Client: The target is V-type ATP synthase subunit F from Urinicoccus. What is the site like?

Consultant: It spans several strands and neighbouring helices, facing a 78-residue minibinder with three helices. All structures and outcomes here are computed predictions, assessed at the interface rather than measured.

Client: Here is the target: MRSLALTDNRDILTGLRMAGIEGVLCGNEESLRDEFHRALANDKVGLIILTTRGFYALEEEVIDVKMHRASPLIVTIPEIDGHMDQDFILKYIQESIGIGMKDDAKE

And the starting binder: MSEEIRELARAFARALRERAEREGDPELRRVYDYGFRVIDEFLEETEERGSPASQWLVEMILKSMMGEILRLIRRAAQ

Modelled complex:
């Protein structure tokens, strides 16, 4: 199972490639759509990584895939500063893991 | 910092595998098993590669992956 990044952001693509994640530079919406469809047809691709701009360009298709298929997993990362509330995200994940086992997730 | 997110992701993947082993509904079981595999393989592929800057990207992707897997689980349980 392989991960594939599709973005027009060269800096993100470079950083992902240094981490061992393959990616395709998609310079316009048309090439992004073509590469997205190609990735969906490739059963070796288990994770598609989009940026926020890419998500909105493909929005209806991405939502359709997420609603009707278990694979591939499609994730979106921000382009501008990548800031997420780490504490909020971490607490949500920890509570989700612990719901069936423990619910003592208060800071 | 990056070690905390990776450890959380490992724990998340273990929890998914345990749930897959005892889940009777085949659709939910497939989602649990898939979630385990995609996280486990991503951690392995990115374990010893990249700079500190690329590690930050890996962490953001891991957080997004865990969130999306939880969404898939909730949908499959409906």
């Amino acid at each position: 199972m392989r991960s594939l990044a599709l973005t027009d952001n060269r800096d993100i693509l470079t950083g992902l490639r240094m981490a061992g994640i393959e990616g395709v530079l998609c310079g316009n919406e048309e090439s992004l759509r073509d590469e997205f469809h190609r990735a969906l047809a490739n059963d070796k691709v288990g994770l598609i990584i989009l940026t926020t701009r890419g998500f909105y360009a493909l929005e209806e298709e991405v939502i359709d895939v997420k609603m009707h298929r278990a694979s591939p997993l499609i994730v979106t990362i921000p382009e501008i500063d990548g800031h997420m509330d780490q504490d909020f995200i971490l607490k949500y994940i920890q509570e989700s893991i612990g719901i069936g086992m423990k619910d003592d997730a208060k800071e | 910092m990056s070690e905390e997110i990776r450890e959380l992701a490992r724990a998340f993947a273990r929890a998914l595998r345990e749930r897959a082993e005892r889940e009777g509904d085949p659709e939910l079981r497939r989602v649990y098993d898939y979630g385990f595999r995609v996280i486990d393989e991503f951690l392995e592929e990115t374990e010893e590669r990249g700079s500190p800057a690329s590690q930050w990207l890996v962490e953001m992707i891991l957080k997004s992956m865990m969130g999306e897997i939880l969404r898939l689980i909730r949908r499959a349980a409906q």

Each round makes replacements in the template, the best binder so far. What happens with R49Q+E68V+I69F?

Consultant: Predicted affinity is far lower. In the binder's loop, Gln49 loses arginine's contact with target Ala19. In its third helix, Val68 gives up a salt bridge to target Lys66, while Phe69 meets target Leu73 as isoleucine does. Losing the charge pair may matter, but the three effects cannot be separated. The starting binder remains the template.

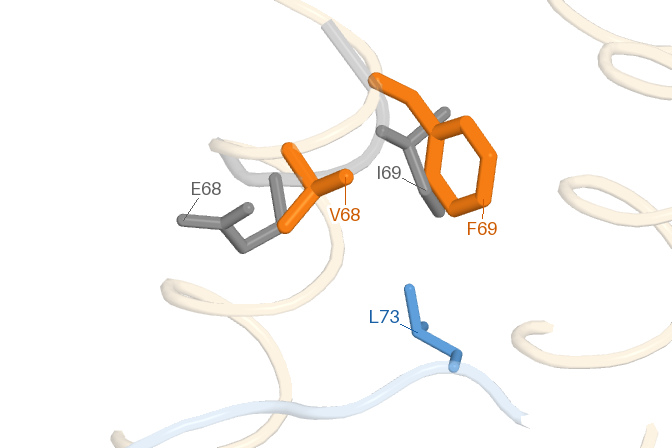
E68V and I69F near target Leu73, with the old binder laid onto the new pose, old side chains gray, new ones orange and target residues blue. Throughout, dashed lines are the polar contacts of just the one model drawn; the text counts only contacts that most of the models share.

Client: What about R74Q?

Consultant: It ranks about the same and is not kept. Arg74, late in the binder's third helix, hydrogen-bonds to target Tyr92, whereas glutamine finds no lasting partner. Binder Leu70 gains contact with target Ile93, so the bond may be dispensable or its loss offset.

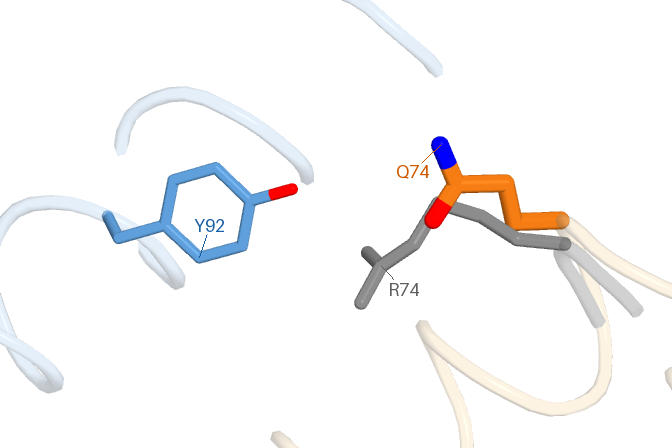
R74Q beside target Tyr92.

Client: And T46S?

Consultant: This ranks better and becomes the template. Threonine in the binder's loop rests against target Ile21, while the smaller serine only grazes it and Ala19. Binder Glu45 now reaches target Ile21 and Ser3, hydrogen-bonding to the latter's backbone. Removing a methyl group may give this neighbour room to settle.

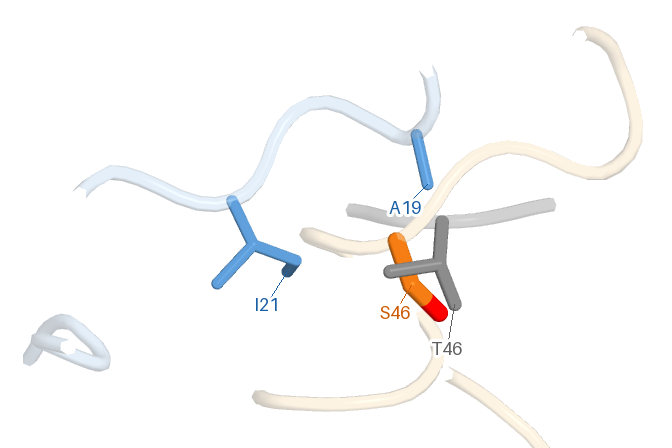
T46S with target Ala19 and Ile21.

Client: How does F42V fare?

Consultant: It ranks far worse and is dropped. Phe42, in the binder's second helix, lies against target Ile21 and Leu47, which valine scarcely reaches. Binder Glu45 also loses its hydrogen bonding to target Ser3. The large ring probably fills a hydrophobic space and supports the contacts next door.

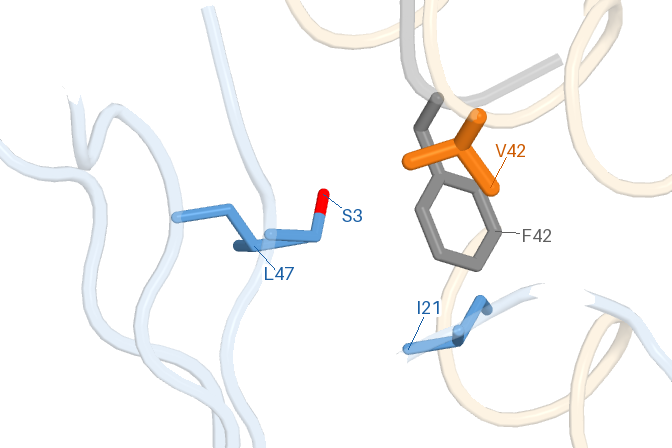
F42V with target Ser3, Ile21 and Leu47.

Client: What does I73A do?

Consultant: Predicted affinity is higher, so Ala73 joins the template. Neither side chain at this third-helix position touches the target consistently. Elsewhere, binder Arg19 gains contact with target Ile97 and binder Arg30 with target Ala70, while binder Tyr34 loses a hydrogen bond to the backbone of target Leu73. The helices may shift subtly, but no direct contact explains the gain.

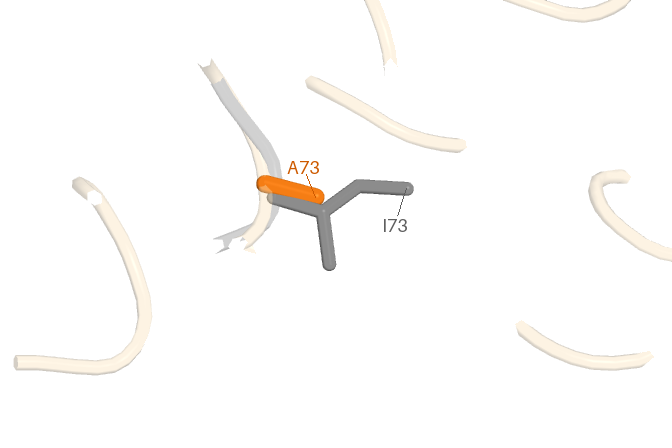
I73A, with no target residue close enough to draw.

Client: And F42R?

Consultant: The design ranks far lower, and Phe42 stays. Arginine hydrogen-bonds to target Ser3 and still meets Ile21, but loses target Leu47. Together with valine, this suggests the position needs both bulk and hydrophobicity, with a long, charged side chain a poor substitute.

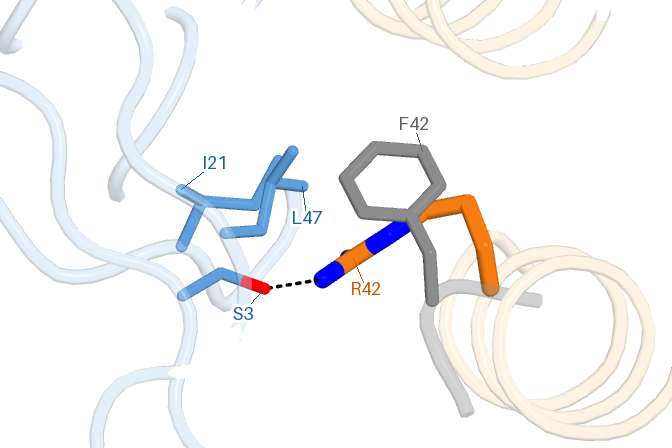
F42R with target Ser3, Ile21 and Leu47.

Client: What comes of L57V?

Consultant: Far lower predicted affinity, so the template stands. From the binder's third helix, Leu57 covers Ile12, Gly15 and Leu16 on a target helix. Valine retains only Leu16. Both are hydrophobic, so leucine's extra reach is the likely difference.

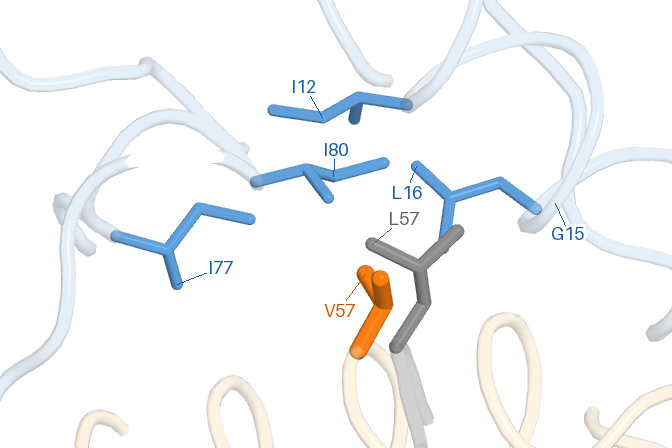
L57V among target Ile12, Gly15, Leu16, Ile77 and Ile80.

Client: How about W56R+I61V+K63L?

Consultant: The combination ranks higher, and all three third-helix replacements enter the template. Arg56 hydrogen-bonds to target Gln86, where the template's tryptophan has no stable contact. Val61 keeps target Ile49 and trades Leu16 for Ile77. Leu63 retains lysine's contacts with target Ile89 and Leu90 and adds Met84 and Gln86. Leucine plausibly suits that largely nonpolar patch better than a charged residue, but no single replacement can take the credit.

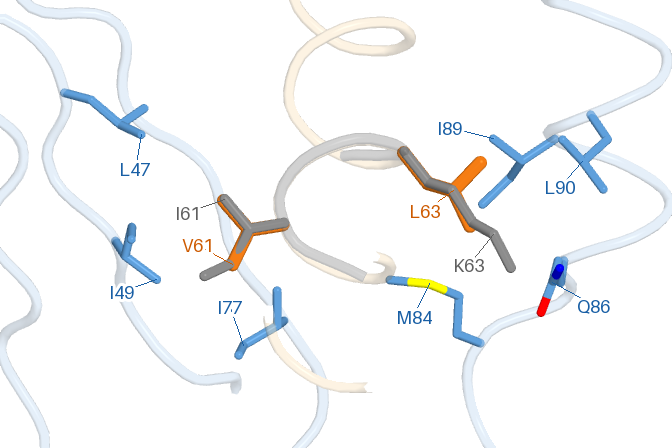
K63L and I61V among target Leu47, Ile49, Ile77, Met84, Gln86, Ile89 and Leu90.

Client: What happens with E47A?

Consultant: The ranking is essentially unchanged, and Glu47 stays. Either residue in this binder loop touches target Ala19 and forms a backbone-to-backbone hydrogen bond with it. Such a bond needs no particular side chain, which probably explains the tolerance.

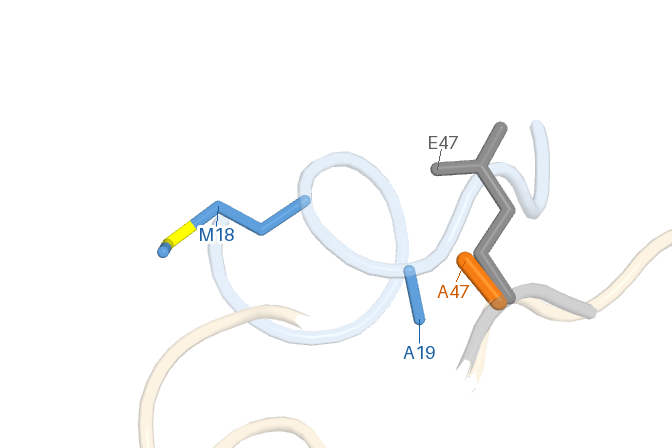
E47A beside target Met18 and Ala19.

Client: And Y34A?

Consultant: Predicted affinity is about level, so the template keeps tyrosine. In the binder's second helix, Tyr34 touches target Met1, Gly46, Ser71, Pro72 and Leu73, and hydrogen-bonds to the Gly46 backbone. Alanine keeps none of this. The contacts do not explain why the loss costs so little.

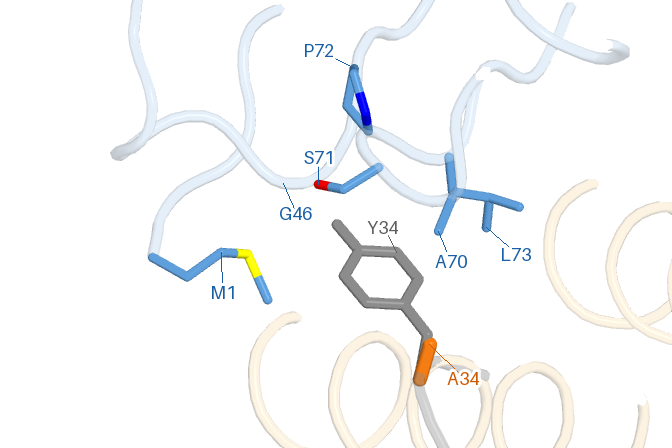
Y34A with target Met1, Gly46, Ala70, Ser71, Pro72 and Leu73.

Client: Where does M65F land?

Consultant: It ranks far worse and is discarded. Met65, in the binder's third helix, lies across target strand residues Leu47, Leu73 and Val75. Phenylalanine loses Val75, and binder Ser64 loses its hydrogen bond to the backbone of target Thr76. Flexible methionine seems to fit a space that a rigid ring cannot.

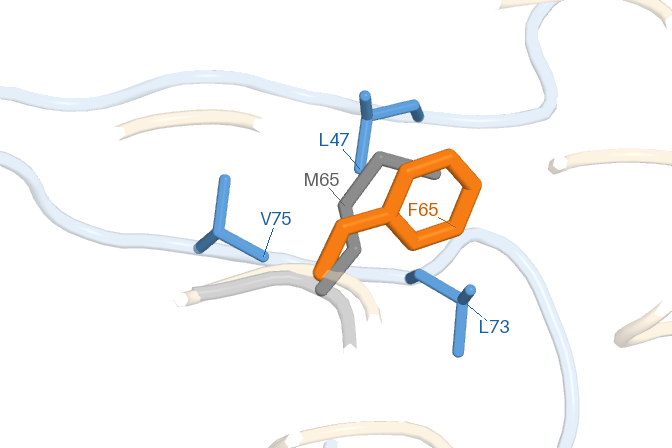
M65F against target Leu47, Leu73 and Val75.

Client: What about a round with E18R+F42V+M60E?

Consultant: It ranks lower, and none is kept. Position 18, in the binder's first helix, has no persistent target contact either way. Val42 again barely reaches phenylalanine's partners, and binder Glu45 loses contact with target Ser3 and Ile21. In the third helix, Glu60 keeps target Ile77 but exchanges Pro78 and Met84 for a hydrogen bond to His83. F42V is a likely contributor, given its result alone, while the other effects remain unresolved.

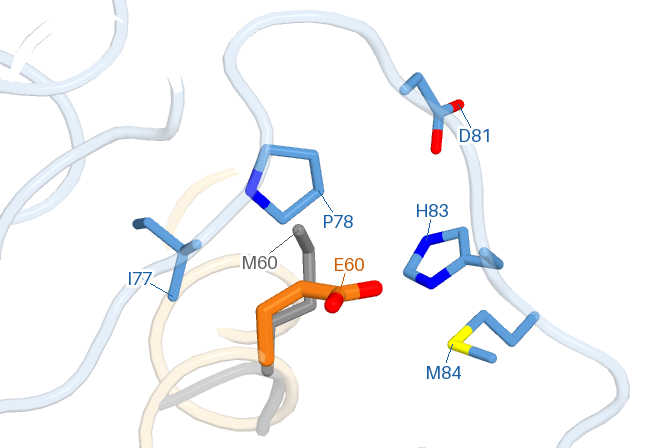
M60E with target Ile77, Pro78, Asp81, His83 and Met84.

Client: And E45L+V58A+A73I?

Consultant: Predicted affinity is lower, leaving the template as it is. Glu45, ending the binder's second helix, hydrogen-bonds to both the backbone and side chain of target Ser3. Leucine touches target Gly20 and Ile21 but cannot make those bonds. In the third helix, position 58 only skims the target either way, and Ile73 just brushes target Met101. Binder Ser54 also loses its hydrogen bond to target Gly15. The lost bonds and the reversal of I73A could both contribute.

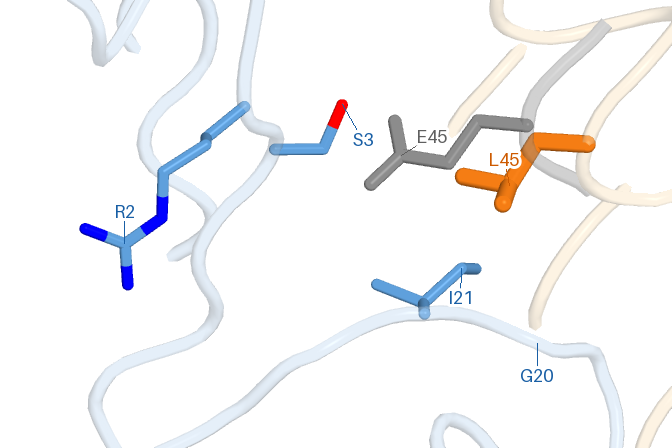
E45L with target Arg2, Ser3, Gly20 and Ile21.

Client: How does E68Q do?

Consultant: It ranks worse, so Glu68 stays. Glutamine still lies against target Lys66 and Leu73, but being neutral, it forms no salt bridge with the lysine. Since the shape hardly changes, the negative charge appears to matter, which also fits the round containing E68V.

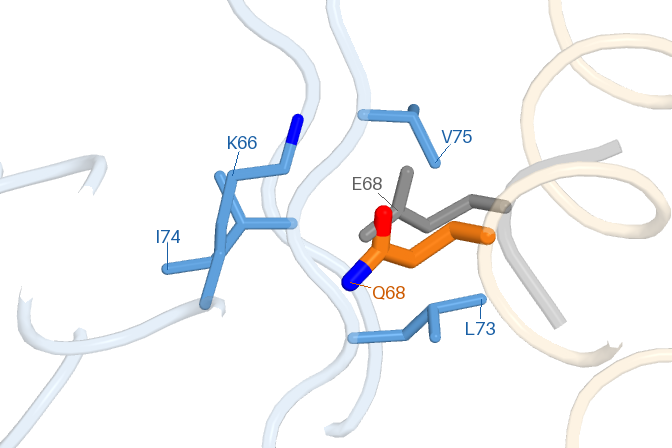
E68Q with target Lys66, Leu73, Ile74 and Val75.

Client: And E41Q?

Consultant: There is no real change in rank, and it is not adopted. Both residues touch target Met1 from the binder's second helix, and glutamine adds a hydrogen bond to its backbone, while binder Glu45 loses contact with target Ile21. This glutamate has no salt bridge to the target, which may be why its charge is expendable.

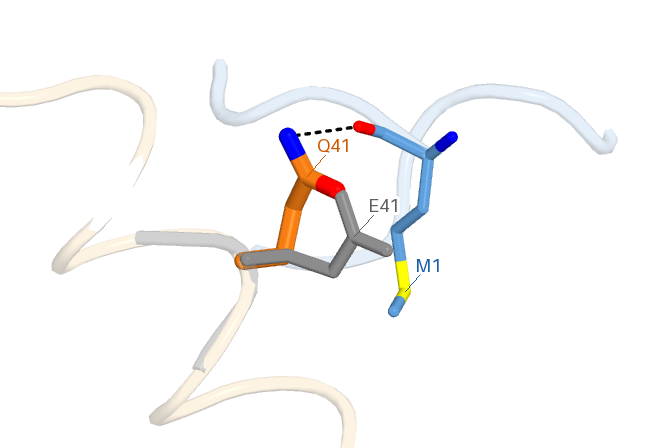
E41Q beside target Met1.

Client: What does R19Q do?

Consultant: Predicted affinity stays much the same, and Arg19 remains. In the current template, this first-helix arginine only grazes target Ile97, so glutamine, with no lasting contact, probably gives up little.

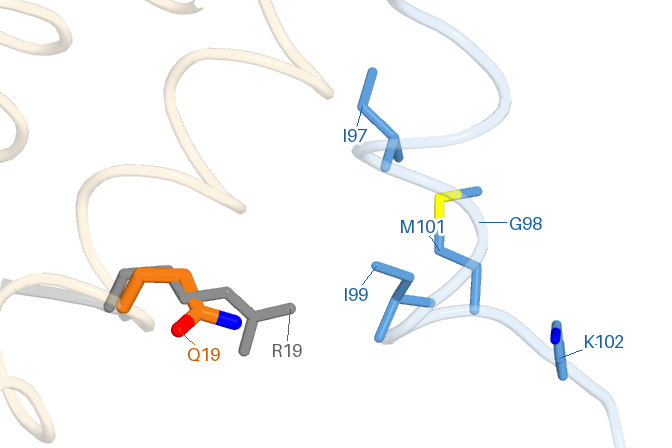
R19Q near target Ile97, Gly98, Ile99, Met101 and Lys102.

Client: Which design is best overall?

Consultant: The one carrying T46S+W56R+I61V+K63L+I73A. It ranks far better than the start, and its interface is predicted with confidence.

Its sequence is: MSEEIRELARAFARALRERAEREGDPELRRVYDYGFRVIDEFLEESEERGSPASQRLVEMVLLSMMGEILRLARRAAQ

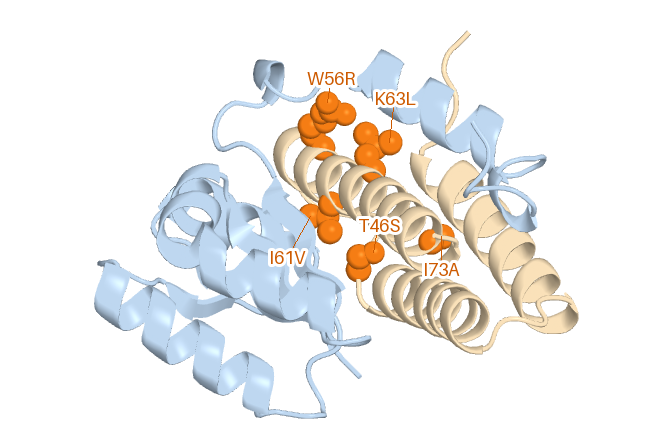
The whole final complex, with the target pale blue, the binder pale orange and side chains that differ from the start as orange spheres.

Client: So what does this target want from a binder?

Consultant: The predictions favor hydrophobic side chains of the right shape on the binder's second and third helices. That means a large ring at 42 for target Ile21 and Leu47, leucine's reach at 57 for target Ile12, Gly15 and Leu16, and flexible methionine at 65 for target Leu47, Leu73 and Val75.

Around that core, they favor a negative charge at binder position 68 facing target Lys66, and small residues at 46 and 73. Glu45 bonding to target Ser3 also looks useful, though no round isolates it, and binder Arg56, Val61 and Leu63 are supported only as a group.

The changes to avoid are shrinking 42 or 57, putting a charge at 42, placing a rigid ring at 65 and neutralizing 68. Binder positions 19, 34, 41, 47 and 74 each tolerate the replacement tried, so even an extensive modelled contact need not add predicted affinity.